A loop glycine, which has no side chain to shield the backbone around it, marks this mostly helical site on the Gemella protein annotated as an NTP pyrophosphohydrolase MazG putative catalytic core domain-containing protein.

Target sequence: MKHYNYIEKILDWAEERNLLTQGDVFMQLEKSREENSELTKAITKYEKGNAQAYDEIKDAIGDVYVTLVVASDIHGLPVYEIFKNVKFHEFDSYHWQHYTDSLRGFDRVLYAACVNEHSPYYDTPGILNNYVNFLNSVAVEYNFTLVECIEYAYNQIKERTGKIVDGTFVKDVK

Starting minibinder, 68 residues: GAARRARVRRRFDRLQAGYRRENLARRAGIARLKAAGVSAEERAEPEDRLRDLRLRMRPILLSLVEQM

The predicted pose of the binder on its target:
């Protein structure tokens, strides 16, 4: 199964929960920021010798991807064009490089959403695609495929129940 | 050929831009109804129309991306 086959699964999941209609793009992007922070924390823990953080890296990569697909659809962006073509970016093999690239890349995502993609100065689909390429490259660095990260994250959420609170999905606590 | 892919690209860009404008306008309208305290029942129709727009346009836009 290709990673982009999960685009429809993710959107169906979000539709069933009213997230695509009642969600807020900026609140969804804040969710993506939280997951991105979890990614950098998991990388740091793993690099310091916490072997249990290995699967946390996989989960966080997938979670960022899932939240960006949802945010992109809420915002009316071309989700299939953004998330289909994925490239590898070369790294220097330092976890600070992953952290720095993650922060820089995500700032561009947030800024593009704020100034909007109608501006001739910003290519919001291209900026988001570059961030997906970053996620793919992190996955490869840690011997994952992007598709297995997305699958892992999707399997964690596929049966969750909850409601939309303040523009984001809040899972039920039981 | 290149000419066909260029026509597909122009059609996609036009439809995507129109879809995005309509999507954002409808979301803004729904947000105003919520801020004004309009009931969930009265908001259901505009929310259904936004969902219908999304579900109608998604396969069309995805098909055009695949042709490029």
């Amino acid at each position: 199964m290709k990673h982009y086959n999960y685009i429809e699964k993710i959107l169906d999941w979000a539709e069933e929960r009213n997230l695509l209609t009642q969600g807020d793009v900026f609140m969804q992007l804040e969710k993506s920021r939280e997951e991105n922070s979890e990614l950098t924390k998991a990388i740091t823990k793993y690099e310091k010798g916490n072997a249990q953080a290995y699967d946390e890296i996989k989960d966080a990569i997938g979670d960022v991807y899932v939240t960006l697909v949802v945010a992109s659809d809420i915002h009316g962006l071309p989700v299939y064009e953004i998330f289909k073509n994925v490239k590898f970016h070369e790294f220097d093999s330092y976890h600070w490089q992953h952290y720095t690239d993650s922060l820089r890349g995500f700032d561009r995502v947030l800024y593009a959403a704020c100034v909007n993609e109608h501006s001739p100065y910003y290519d919001t689909p291209g900026i988001l695609n570059n961030y997906v390429n970053f996620l793919n490259s992190v996955a490869v660095e840690y011997n994952f495929t992007l598709v297995e990260c997305i699958e892992y994250a999707y399997n964690q959420i596929k049966e969750r129940t909850g409601k939309i609170v303040d523009g984001t999905f809040v899972k039920d606590v039981k | 050929g290149a000419a066909r892919r260029a026509r597909v690209r122009r059609r996609f860009d036009r439809l995507q831009a129109g879809y995005r404008r309509e999507n954002l306008a409808r979301r803004a309208g729904i947000a105003r109804l919520k801020a004004a305290g309009v009931s969930a029942e009265e908001r259901a129709e505009p929310e259904d129309r936004l969902r219908d727009l999304r579900l109608r346009m998604r396969p069309i836009l995805l098909s055009l991306v695949e042709q490029m």

All structures and binding outcomes here are predictions from a modeled interface, not measurements. Each variant is compared with the parent sequence, the best design up to that point. Residues belong to the binder unless marked as the target's.

## Variant 1

What does Q16V/E47D do?

Prediction: The variant is a much poorer predicted binder, with no reliable pose. In the parent sequence, Q16 in helix 1 hydrogen-bonds to the backbone of target G76 and rests on target P78, while E47 in helix 2 touches target T21. Valine cannot make that bond and aspartate has less reach, so either could be responsible.

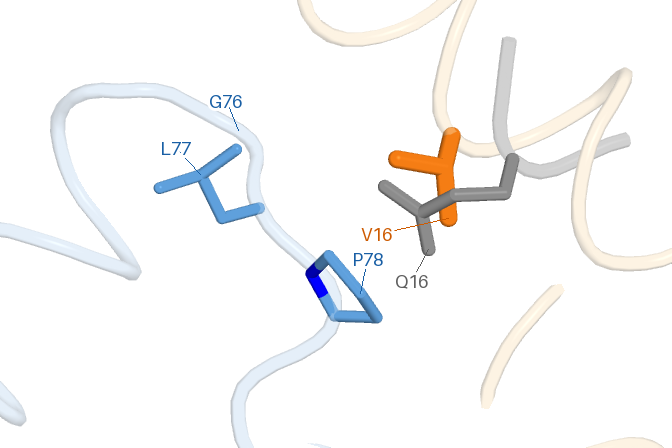
Q16V is overlaid on the parent pose near target G76, L77 and P78, with the old side chain gray, the new one orange and target residues blue. The close-ups each come from a single predicted structure, whose polar contacts are dashed; the text counts only contacts that most of the models share.

## Variant 2

How does R27L/R54F fare?

Prediction: Modeled binding is far poorer, and the binder's placement becomes uncertain. R27 hydrogen-bonds to the backbone of target L20, T21 and I74. From the other helix, R54 bonds to target L20 and T21 and forms a salt bridge with target E15. Hydrophobic side chains can supply none of these polar links.

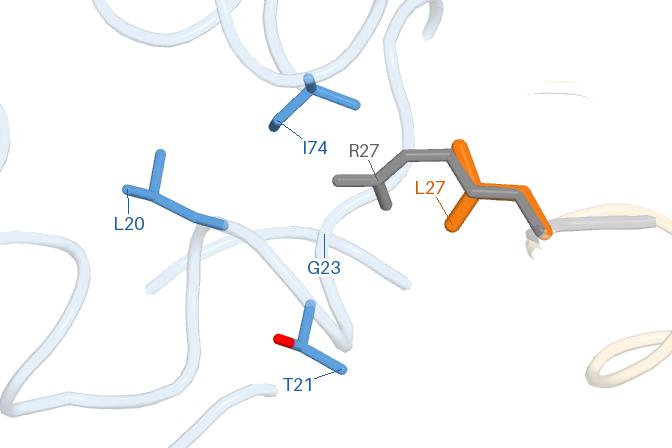
R27L is overlaid on the parent pose beside target L20, T21 and I74.

## Variant 3

What follows from R20K/R58W?

Prediction: This is a far poorer predicted binder, without a dependable pose. R20 hydrogen-bonds to target H75 and pairs with target E117, and R58 lies against target L11. Lysine keeps the charge but offers fewer bonding directions, while tryptophan is bulky and neutral. Their effects cannot be separated.

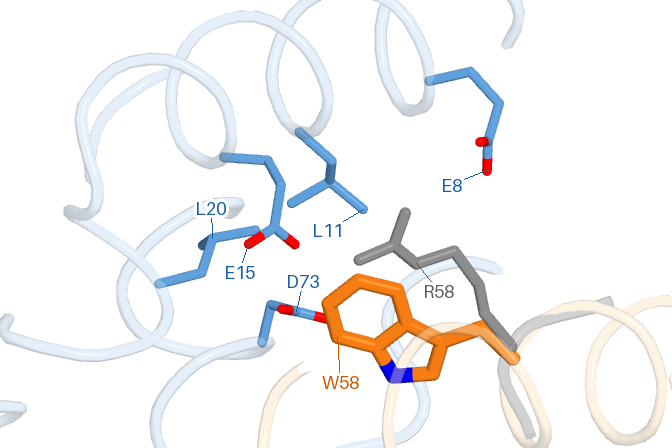
R58W is overlaid on the parent pose near target L11, E15 and D73.

## Variant 4

And F12Y/R27M?

Prediction: Predicted binding falls sharply, and no clear pose emerges. Tyrosine retains the ring that F12 sets against target P78 and E81. Methionine cannot reproduce R27's bonds to the target backbone, making it the likelier, though unproven, cause.

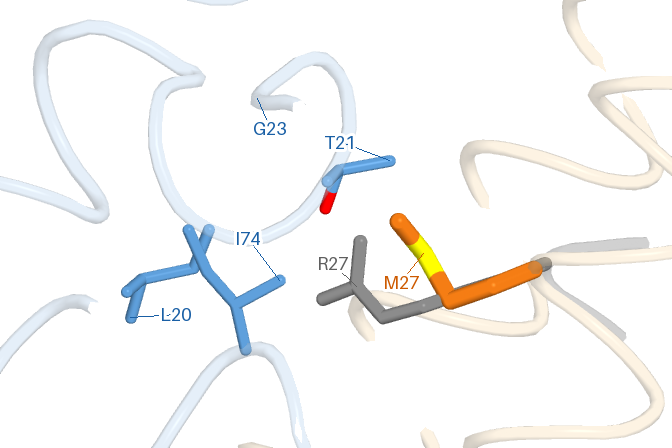
R27M is shown with target L20, T21 and I74.

## Variant 5

What comes of E47I/R51K?

Prediction: The pair gives a much poorer predicted binder that cannot be placed reliably. Isoleucine puts a branched hydrophobic group where E47 meets target T21. Lysine could in principle keep R51's salt bridge to target E15, but its shorter reach may matter.

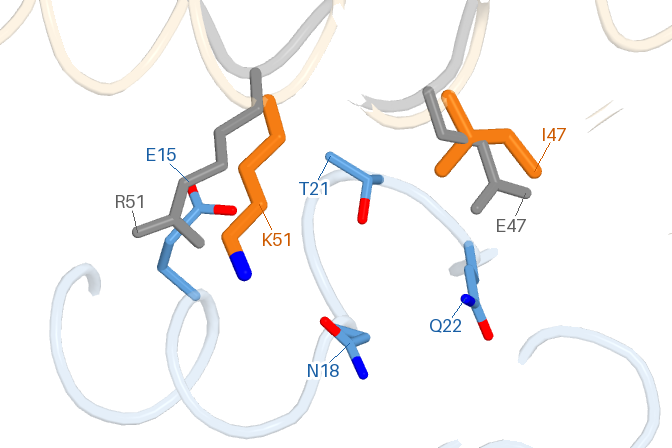
E47I/R51K is shown with target E15, N18, T21 and Q22.

## Variant 6

How does Q16R/R51E compare?

Prediction: It is far poorer in modeled binding, with its pose unresolved. Arginine may be too long for Q16's place by target G76 and P78. Glutamate at 51 would turn attraction to target E15 into repulsion.

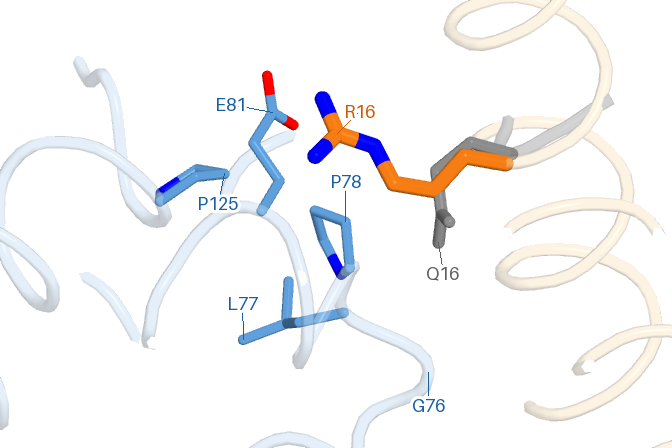
Q16R is overlaid on the parent pose near target G76, P78 and E81.

## Variant 7

What does R26M do alone?

Prediction: It makes a better predicted binder and joins the parent sequence. Neither side chain at this helix 1 position steadily touches the target, so the contacts do not explain the gain.

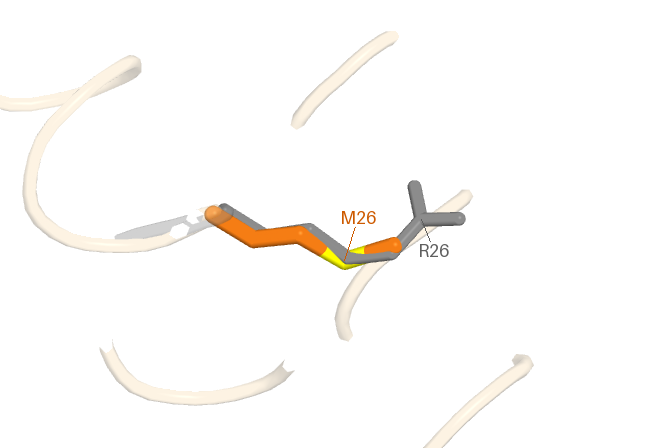
R26M is shown with no target residue close enough to draw.

## Variant 8

What about R51K alone?

Prediction: The result is a poorer predicted binder. Lysine still leans on target E15, but loses the salt bridge to it and a hydrogen bond that R51 makes to target N18 in this parent sequence. Arginine's longer, forked tip probably provides what charge alone cannot.

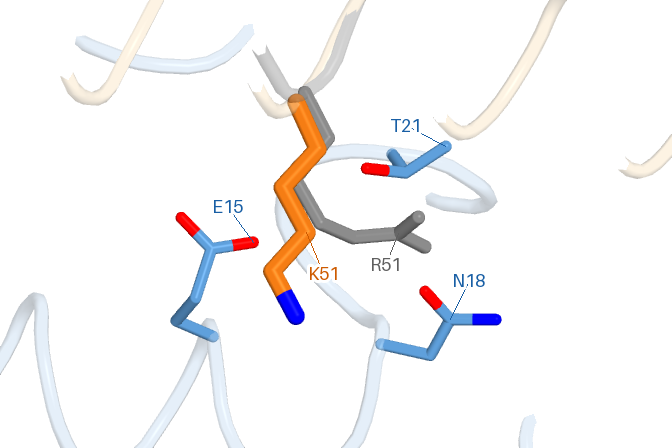
R51K is shown with target E15, N18 and T21.

## Variant 9

What happens with L24T/E47N?

Prediction: Modeled binding is much poorer, leaving no trustworthy pose. L24 covers target H75, and E47 now hydrogen-bonds to target Q22 as well as touching target T21. Both replacements are shorter and may fall short of those partners. Threonine is also less suited to a helix than leucine.

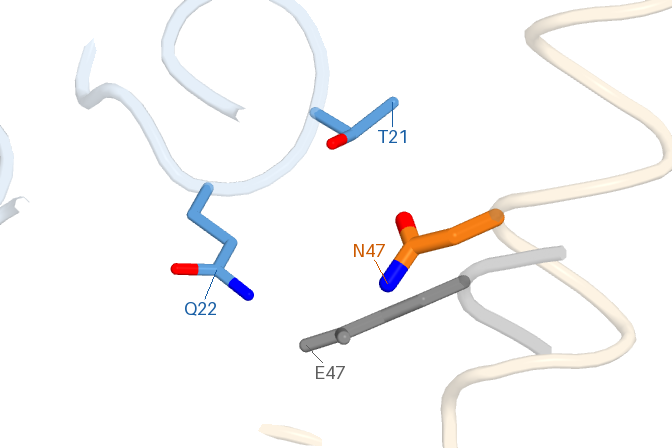
E47N is shown with target T21 and Q22.

## Variant 10

Where does R27E/E47H lead?

Prediction: It leads to a far poorer predicted binder with no settled placement. Glutamate cannot donate hydrogen bonds to the target's backbone carbonyls as R27 does, and histidine changes the shape and charge facing target T21 and Q22. Either may contribute.

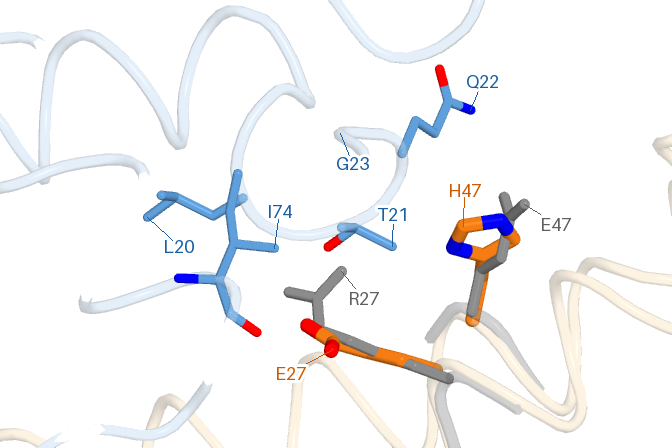
R27E/E47H is overlaid on the parent pose near target L20, T21, Q22 and I74.

## Variant 11

What is the effect of G1S/R20H?

Prediction: The variant is a better predicted binder, and both mutations carry forward. Like R20, H20 hydrogen-bonds to the backbone of target H75, but it also bonds to the target G76 backbone and to target N116. N23 gains a bond to the target H75 backbone, while R51 stops packing against target E15. The compact ring may suit this loop, although S1, which has no steady contact, could share the credit.

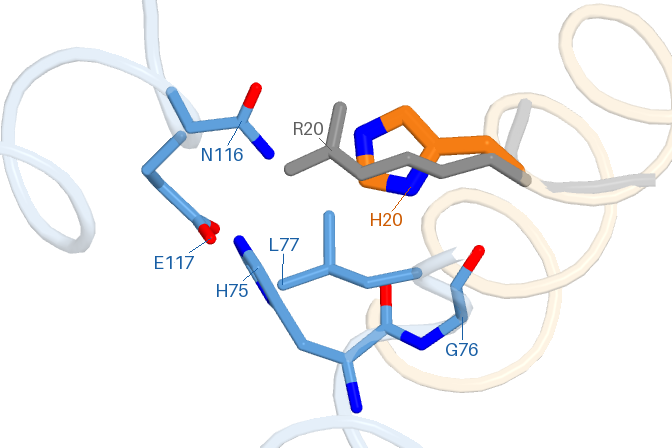
R20H is shown with target H75, G76, N116 and E117.

## Variant 12

How does A6R/L62K fare?

Prediction: Modeled binding is better, so this becomes the parent sequence. L62 rests against target E8 and Y80. Lysine keeps the Y80 contact and adds a salt bridge to E8, a sensible match for neighboring aromatic and acidic groups. L24 also gains contact with target E117, and V65 with target E81. Position 6 has no steady target contact, but an indirect contribution remains possible.

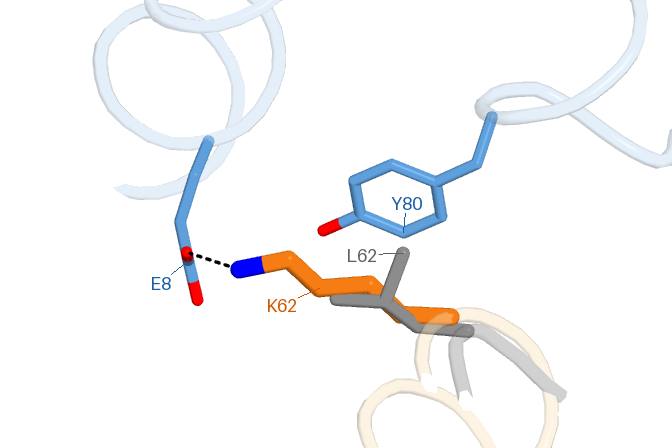
L62K is shown with target E8 and Y80.

## Variant 13

What does V38A/L61F do?

Prediction: The variant is a comparable predicted binder, and the parent sequence stays. Neither loop position 38 nor helix 2 position 61 steadily touches the target, before or after, which fits the lack of change.

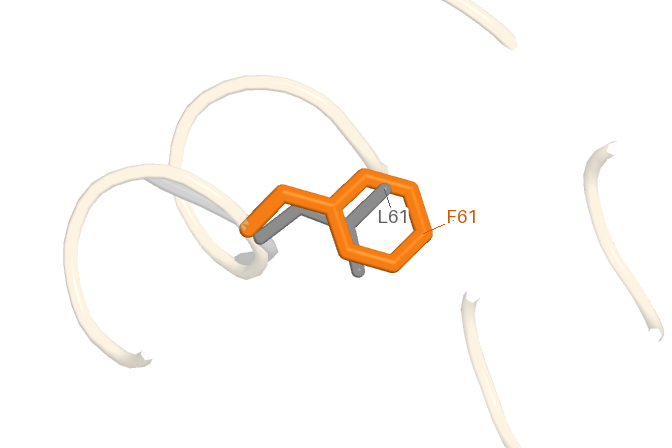
L61F is shown with no target residue close enough to draw.

## Variant 14

What follows from R58N?

Prediction: This single mutation makes a much poorer predicted binder. In the current parent sequence, R58 packs against target L11 and Y80 and forms salt bridges with target E15 and D73. Asparagine manages only a hydrogen bond to D73. R54 also loses its bonds to target L20 and T21, and E47 leaves target T21. New contacts from H20 and R51 do not compensate, suggesting that R58's length and charge help seat helix 2.

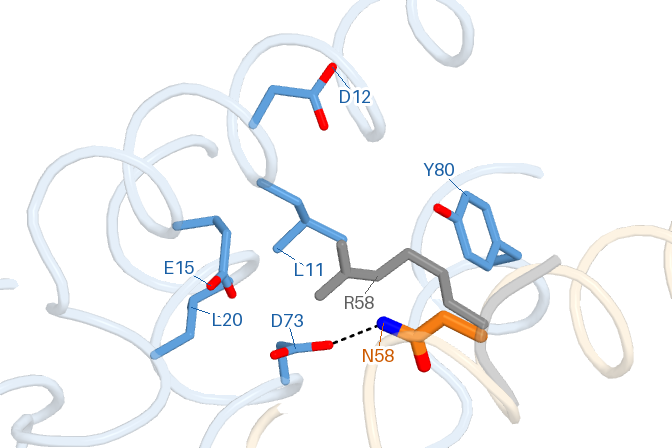
R58N is shown with target L11, E15, D73 and Y80.

## Variant 15

And F12Y/M26R?

Prediction: Modeled binding is about the same, and neither mutation is kept. Y12 gains a hydrogen bond to target E81 but gives up contact with target P78, while position 26 still has no steady contact. Since R26M helped earlier, its reversal could mask a benefit from tyrosine. The tolerance of Y12 here also casts more suspicion on R27M in variant 4.

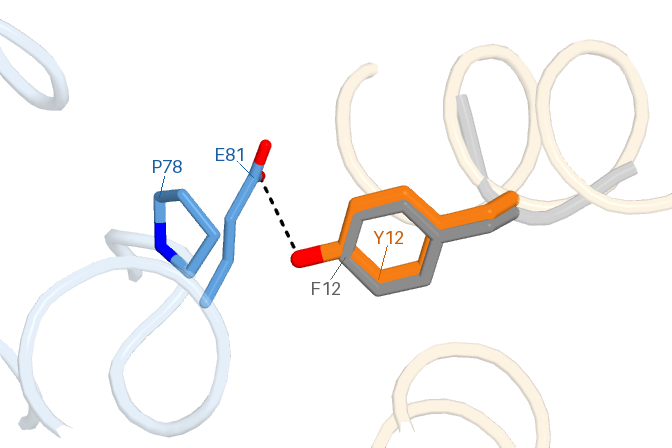
F12Y is shown with target P78 and E81.

## Variant 16

What comes of H20L/R58L?

Prediction: It is a far poorer predicted binder, and its pose is uncertain. Leucine cannot make H20's hydrogen bonds to target H75, G76 and E117, or R58's salt bridges to target E15 and D73. The R58N result suggests that losing that arginine could be enough.

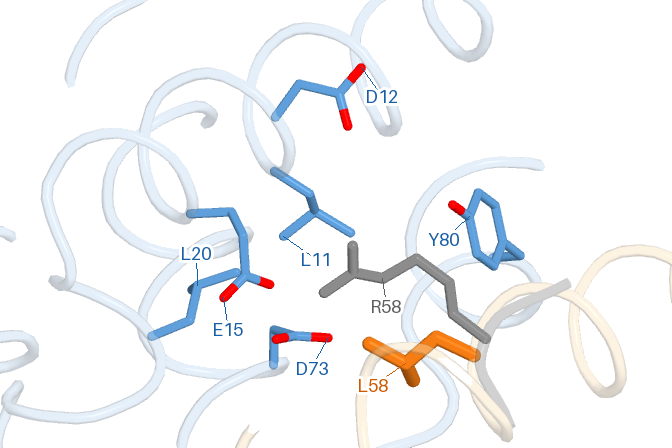
R58L is overlaid on the parent pose near target L11, E15, D73 and Y80.

## Variant 17

How does N23R compare?

Prediction: Predicted binding is much poorer. Arginine keeps N23's contact with target G76 and its bond to the target I74 backbone, and adds one to the target D73 backbone. R27 and R58 gain contacts too, but Y19 leaves target G76, and L24 leaves target H75 and E117. The larger side chain may push helix 1 out of its close fit.

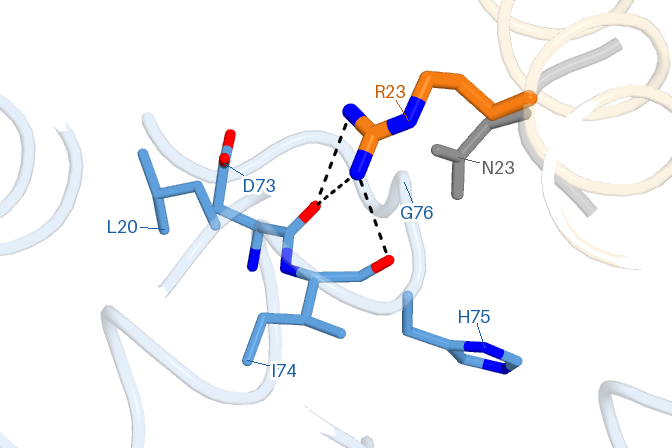
N23R is shown with target D73, I74, H75 and G76.

## The resulting design

The best design is variant 12, carrying G1S/A6R/R20H/R26M/L62K. It is a far better predicted binder than the start, with a confidently modeled interface.

Final sequence: SAARRRRVRRRFDRLQAGYHRENLAMRAGIARLKAAGVSAEERAEPEDRLRDLRLRMRPILKSLVEQM

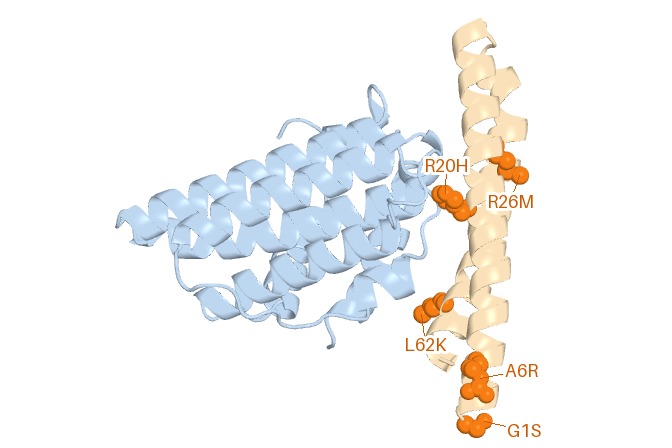
The final complex shows the target in pale blue, the binder in pale orange and the mutated side chains as orange spheres.

## What does this target want?

Along the target's I74 to P78 stretch, the predictions favor hydrogen bonds to the backbone from Q16, H20, N23 and R27, surrounded by packing from F12, Y19 and L24. Position 23 appears to need a compact side chain, while position 12 seems to accept tyrosine.

At the target's acidic residues, they favor long, positive side chains: R9 for target E81, R54 for target E15, R58 for target E15 and D73, and K62 for target E8. R58, K62 and V65 also cover target Y80, and E47 rests on target T21. Arginine outperforms lysine at 51, although R51 has no steady contact in the final model.

The clearest mutations to avoid are R58N, N23R and, less severely, R51K. Replacing Q16, L24, R27, E47 or R54 also looks risky, but that evidence comes only from paired mutations. Overall, the predictions favor polar side chains of the right reach, and disfavor added bonds that cost neighboring residues their packing.